The target was an M15 family peptidase from Hyphomicrobiales: MTDYANGGLRQYLAAITDRKFCEGVKYSDQQLRADRAGAHPDVIEFGRLLVKRMRRLNVPMYEHCMWRTMADQQAAYVLGNSKAKPGQSPHNFGCAVDVIHGVRGWQLSAAQWSIVGHVGKELAAQRGFKMIWGGDWKFYDPAHWELTEWRAKKIERIG

The starting design was a 64-residue minibinder: MNLSRQEQNFLLAISGVNAMFRNDPKAFERFKRKAAALPKEDAEQVGAHVAEIMEFSRETFGVN

Co-folded model of the target and the binder:
Amino acid sequence: MTDYANGGLRQYLAAITDRKFCEGVKYSDQQLRADRAGAHPDVIEFGRLLVKRMRRLNVPMYEHCMWRTMADQQAAYVLGNSKAKPGQSPHNFGCAVDVIHGVRGWQLSAAQWSIVGHVGKELAAQRGFKMIWGGDWKFYDPAHWELTEWRAKKIERIG
Amino acid sequence: MNLSRQEQNFLLAISGVNAMFRNDPKAFERFKRKAAALPKEDAEQVGAHVAEIMEFSRETFGVN
Repeated sequence: MTDYANGGLRQYLAAITDRKFCEGVKYSDQQLRADRAGAHPDVIEFGRLLVKRMRRLNVPMYEHCMWRTMADQQAAYVLGNSKAKPGQSPHNFGCAVDVIHGVRGWQLSAAQWSIVGHVGKELAAQRGFKMIWGGDWKFYDPAHWELTEWRAKKIERIG
Repeated sequence: MNLSRQEQNFLLAISGVNAMFRNDPKAFERFKRKAAALPKEDAEQVGAHVAEIMEFSRETFGVN
């Protein structure tokens, strides 16, 4: 049992818990958001386990995106919503997953995101998943997880 | 936006714990160098955060 008075991990974690939302129908629907079919099996399992572990802490994380089509990638690039051209994102090849908060979306503090990052990194180490977290990047992308060396692990998908 | 001093200390602490769990000695040496460069109160706060994060990991992942 850690000391609740110090304003550290427990305080940051408590601010993103929501047991009532985790039990609700909106959160159940969010579990259907990401297109997972045929993605890299390690990405599928990593995303499932990360969401499940956060759920045990009453933090309603969910998979917002796994596959992104080449067409969607092109549209995002042209509109300035992504720096990656089609074929330059691991999402185009089933090698990445975005995990966000069901109530707050992307609006977690850096400290709050770092708890999600820590859980994901510990999970990856324990299960042998070779994952990179976007929260470690200069171009800060804390929802994003991808396979290490994903370019060698691409899964080709029509559409 | 600049992170608060408390947030910076927490983020440094969690990076150190992550380095240990990944068994990444270069990342851990970077953590130690950064922590050693802090004013005494900040270094003590980082240490307290490391202890709390380690305890959380033991509770969450079944290692007491």

The site comprised target helices bearing Leu9, Tyr12, Arg53, Leu57 and the stretch from Ala110 to Gln126, along with a loop around Gly8. The binder's first and third helices lay against this mix of hydrophobic and charged side chains. Every structure and binding outcome described here was computed, not measured. Each step started from the best design so far, called the baseline.

## Step 1: Positions 6 and 21

Editing Gln6 to Asn and Phe21 to Lys had a favorable predicted effect on binding. On the first helix, Gln6 had only grazed the target, whereas the shorter Asn hydrogen-bonded to target Tyr12 and the Gly7 backbone. Lys21 replaced aromatic packing against target His118 and Glu122 with a salt bridge to Glu122. Either edit could have helped, and both were kept.

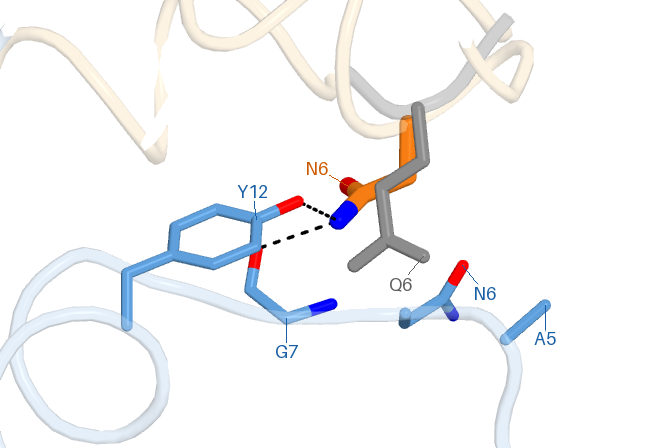
Gln6 to Asn near target Asn6, Gly7 and Tyr12, with the old side chain gray, the new one orange and target residues blue. These views use one predicted model apiece and draw its polar contacts as dashes; some don't hold up in repeat predictions, and the text doesn't count them.

## Step 2: Positions 10 and 53

For the variant with Phe10 to Ile and Ile53 to Leu, expected binding was far weaker than the baseline's. Phe10 had rested against target Leu9, Tyr12, Ala111 and Ile115, and Ile53 against target Leu9 and His118. The variant could not be placed reliably. Losing the broad ring was a plausible cause, though neither edit was tested alone.

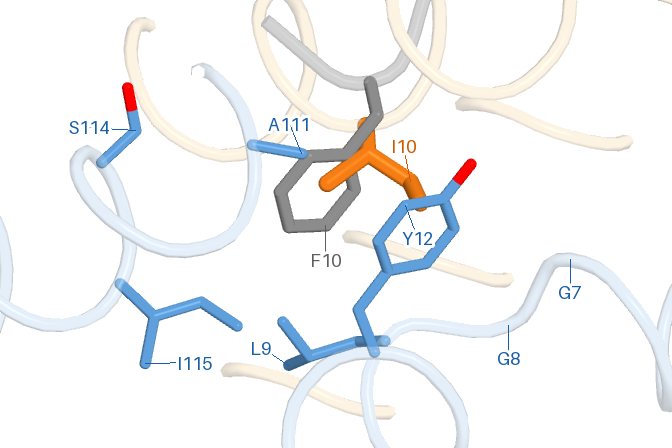
Phe10 to Ile among target Leu9, Tyr12, Ala111 and Ile115.

## Step 3: Position 61

Applied to the baseline, Phe61 to Tyr was predicted to strongly disfavor binding. This third-helix ring had nestled among target Arg53, Val119, Glu122, Leu123 and Gln126. Tyr held no consistent contact, and the binder sat differently, suggesting that this partly hydrophobic pocket accommodated the added hydroxyl poorly.

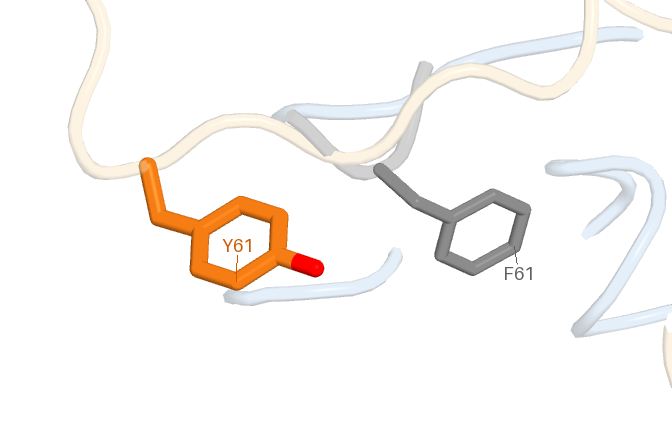
Phe61 to Tyr, with the old binder overlaid on the new pose and no target residue near enough to draw.

## Step 4: Positions 57 and 59

Following Ser57 to Ala and Glu59 to Asp, the binder was expected to bind less tightly. Ser57's hydrogen bond to target His118 disappeared, as did Glu59's faint contact with target Arg10. In an altered pose, Ala met target Leu57 and Asp formed a salt bridge with target Arg19, apparently without making up the loss.

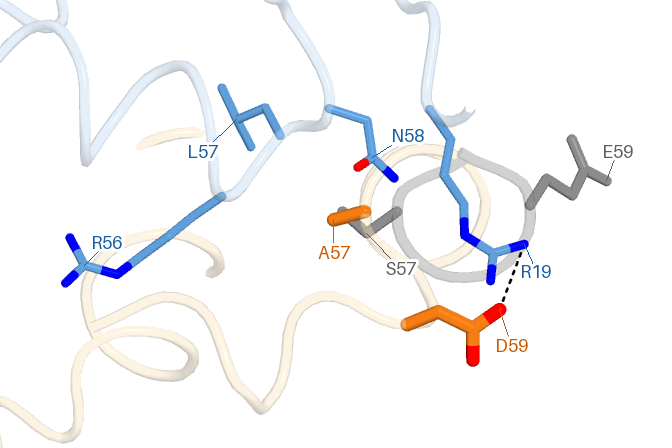
Ser57 to Ala and Glu59 to Asp near target Arg19 and Leu57, with the old binder overlaid on the new pose.

## Step 5: Positions 10 and 52

Phe10 to Met and Glu52 to Phe left a far weaker predicted binder, with no dependable placement. Glu52 had hydrogen-bonded to the backbone of target Leu9 and Arg10, which a Phe side chain cannot do. Met also removed the ring at position 10, so either loss could have been responsible.

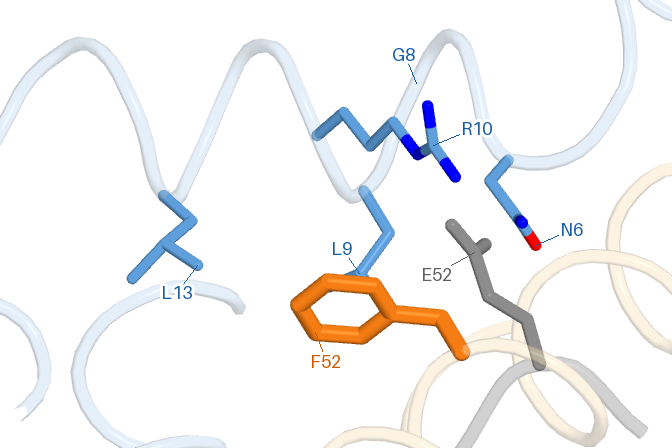
Glu52 to Phe beside target Gly8, Leu9 and Arg10.

## Step 6: Positions 7 and 61

The computed effect of Glu7 to Arg and Phe61 to Val on binding was unfavorable. Glu7 had leaned on target Tyr12, which Arg only brushed. Val61 skimmed target Glu122 and Gln126 and lost Arg53, Val119 and Leu123, probably because it was too small to fill the pocket.

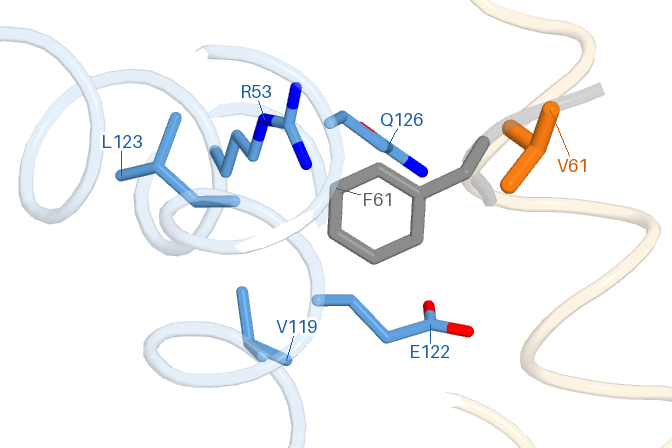
Phe61 to Val near target Arg53, Val119, Glu122 and Gln126.

## Step 7: Position 53

For the Ile53 to Val variant, expected binding was on par with the baseline's. Both side chains contacted target Leu9 and His118, so the extra methyl group seemed dispensable. The baseline retained Ile.

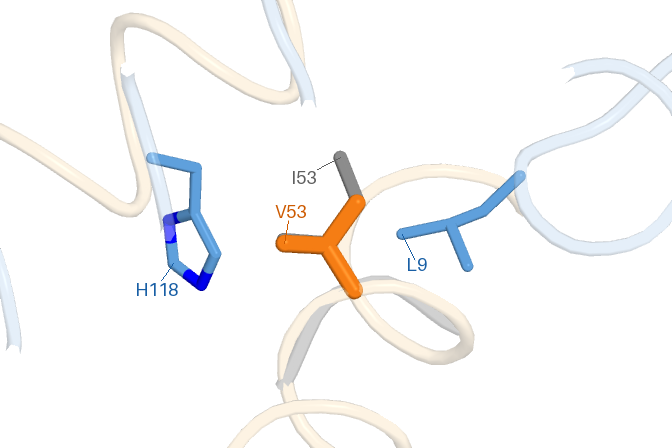
Ile53 to Val beside target Leu9 and His118.

## Step 8: Positions 14 and 56

Applied together, Ile14 to Arg and Phe56 to Ile heavily disfavored modelled binding, and no trustworthy pose emerged. Ile14 had covered target Ser114 and His118, while Phe56 had spanned target Leu9, Leu57, His118 and Val119. Adding a bulky charge or removing the ring could each have disrupted this central packing.

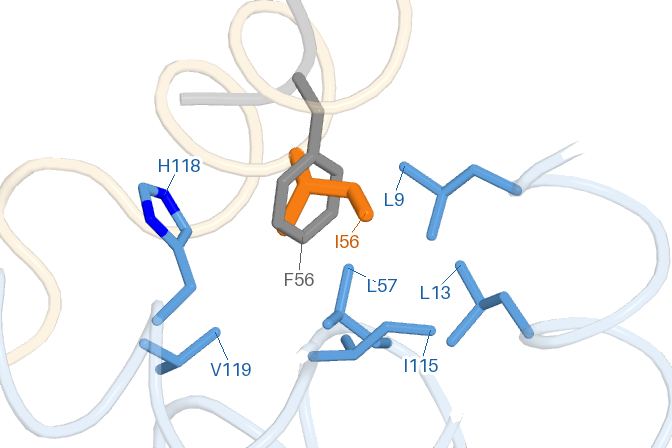
Phe56 to Ile among target Leu9, Leu57, His118 and Val119.

## Step 9: Positions 1 and 57

Following Met1 to Ser and Ser57 to Arg, the binder was predicted to bind more tightly. Arg preserved the hydrogen bond to target His118 and reached target Glu122, taking over the salt bridge from binder Lys21. Position 1, in a loop, made no lasting contact either way, so Arg was the likelier contributor. Both edits entered the baseline.

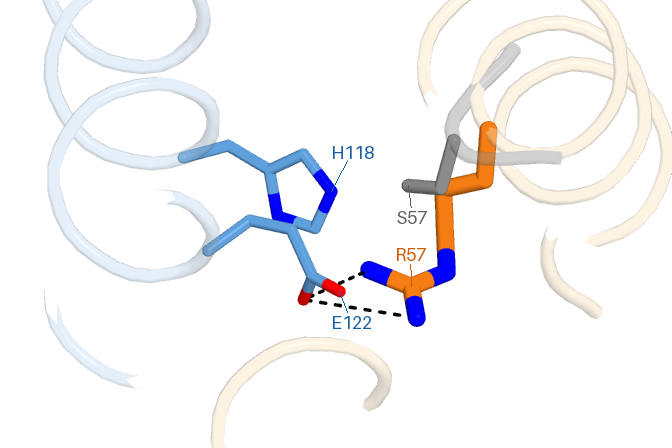
Ser57 to Arg beside target His118 and Glu122.

## Step 10: Positions 9 and 60

Asn9 to Leu and Thr60 to Asn left a predicted binder about as good as the baseline. The new Leu gained contact with target Tyr4, while Asn60 kept a backbone hydrogen bond to target Arg53 but stopped packing against it. Hydrogen bonds to target Tyr12 and His118 also vanished. Gains and losses may have cancelled, and neither edit was kept.

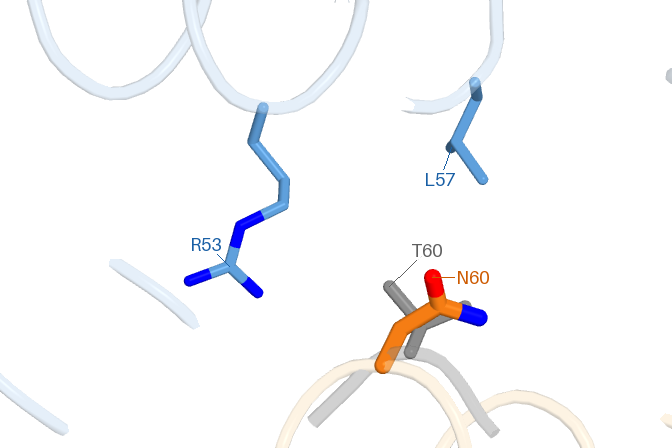
Thr60 to Asn near target Arg53 and Leu57.

## Step 11: Positions 7 and 49

The predicted effect of Glu7 to Arg and His49 to Glu on binding was strongly unfavorable. Before and after, these positions only grazed the target, around Tyr12 and Gly8, which did not explain so large a drop. Binder Asn6, however, lost its hydrogen bonds to target Gly7 and Tyr12, suggesting an indirect effect.

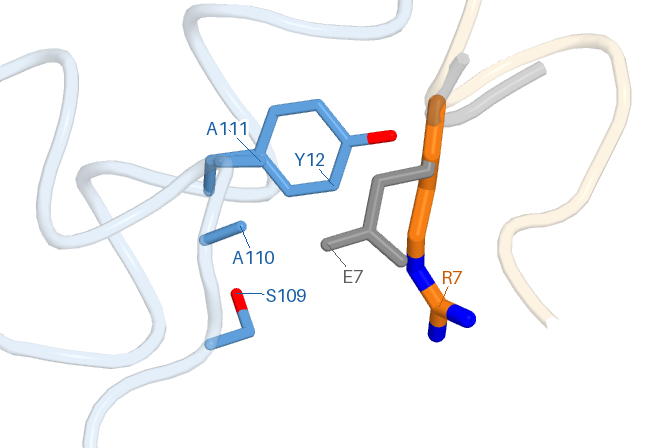
Glu7 to Arg near target Tyr12, Ser109 and Ala111.

## Step 12: Position 22

With Arg22 to Glu, binding was expected to roughly match the baseline's. Arg had placed a positive charge beside target Lys121. Glu removed that apparent repulsion and kept the contact, but formed no salt bridge. Charge seemed to matter little here, and Arg stayed.

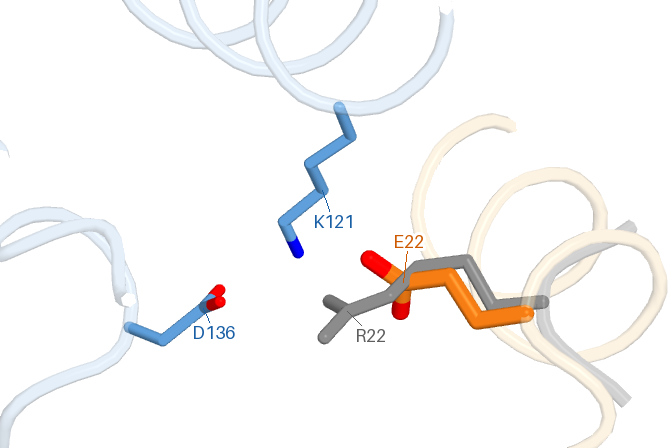
Arg22 to Glu near target Lys121 and Asp136.

## Step 13: Positions 7 and 61

Applied to the baseline, Glu7 to Met and Phe61 to Tyr disfavored computed binding. Met packed against target Tyr12 and Ala111, where Glu had made little contact. Tyr61 held target Arg53 and Glu122 but lost the hydrophobic Val119 and Leu123, again suggesting an ill-suited hydroxyl.

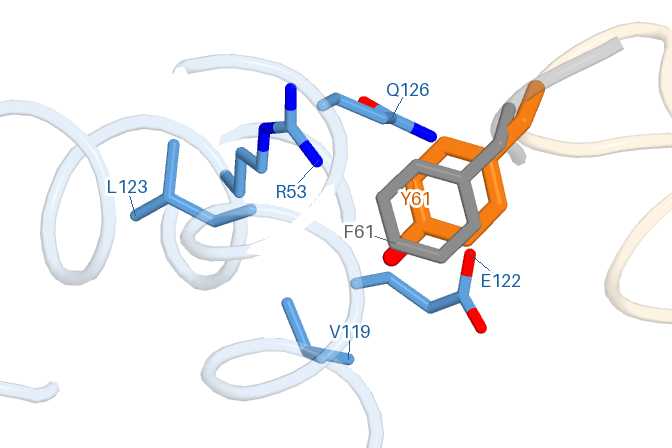
Phe61 to Tyr among target Arg53, Val119, Glu122 and Leu123.

## Step 14: Positions 10 and 14

After Phe10 to Leu and Ile14 to Leu, the binder was expected to hold the target less tightly. Leu14 preserved the contacts with target Ser114 and His118. Leu10 reached target Leu9 and Tyr12 but no longer Ala111 or Ile115, making the missing ring the more likely cause.

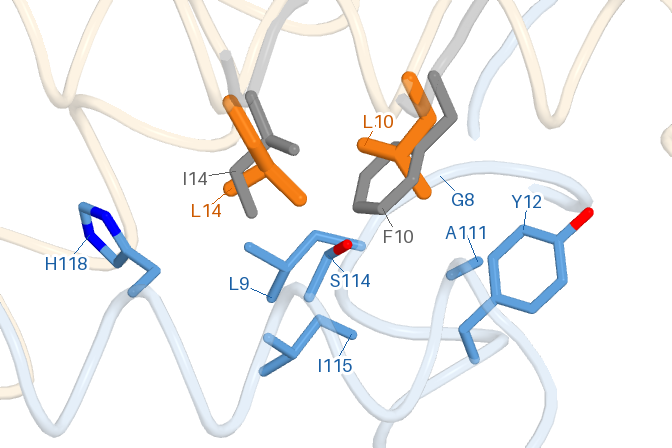
Phe10 to Leu and Ile14 to Leu near target Leu9, Tyr12, Ile115 and His118.

## Step 15: Position 21

Lys21 to Val made the design a stronger predicted binder. Lys had lacked a stable partner since binder Arg57 arrived. Val packed against target Glu122, as Arg57 now did too, although Arg57 lost its hydrogen bond to target His118. A compact, neutral neighbor probably suited Arg57 better than a second positive charge. The edit was kept.

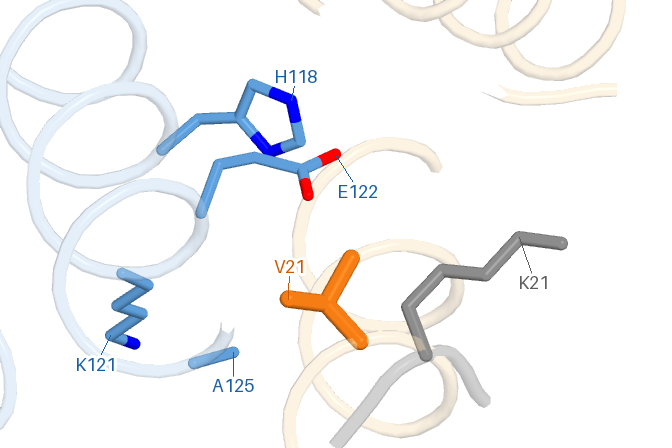
Lys21 to Val near target His118, Lys121, Glu122 and Ala125.

## Step 16: Positions 57 and 61

The modelled effect of Arg57 to His and Phe61 to Trp on binding was highly unfavorable. The salt bridge to target Glu122 disappeared, and in a changed pose Trp lay outside the pocket, against target Thr17, Leu57 and Asn58. His may have been too short and weakly charged, Trp too bulky, or both.

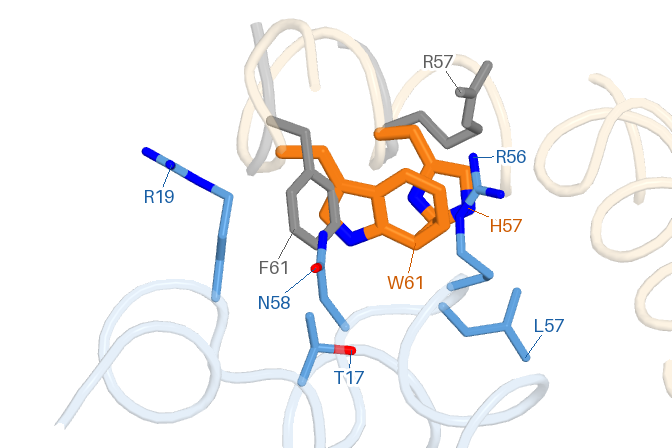
Arg57 to His and Phe61 to Trp near target Thr17, Arg19 and Leu57, with the old binder overlaid on the new pose.

## The final design

The best design came from step 15 and ranked far above the start in predicted binding. It carried Met1 to Ser, Gln6 to Asn, Phe21 to Val and Ser57 to Arg: SNLSRNEQNFLLAISGVNAMVRNDPKAFERFKRKAAALPKEDAEQVGAHVAEIMEFRRETFGVN

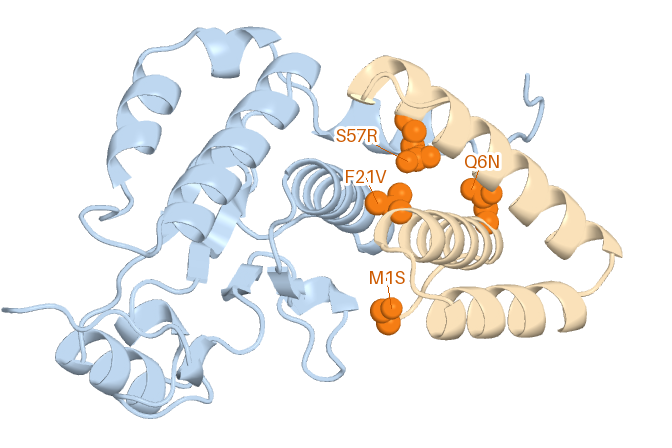
The final complex, with the target pale blue, the binder pale orange and side chains that differ from the start as orange spheres.

The predictions favored a hydrophobic binder face, with Phe10 against target Leu9 and Tyr12, Ile14 and Phe56 against target His118, and Phe61 against target Val119 and Leu123. The evidence was clearest for Phe61, since the other three were only edited in pairs. Binder position 53 accepted either Ile or Val.

Around that face, the favored designs had Asn6 and Glu52 hydrogen-bonding to the target backbone, and a long, positive Arg57 reaching target Glu122, with a small hydrophobic residue at binder position 21. The predictions argued against Tyr at position 61 and, less directly, against shrinking any of the three rings, Trp at 61, Phe at 52, or Arg at 7 or 14.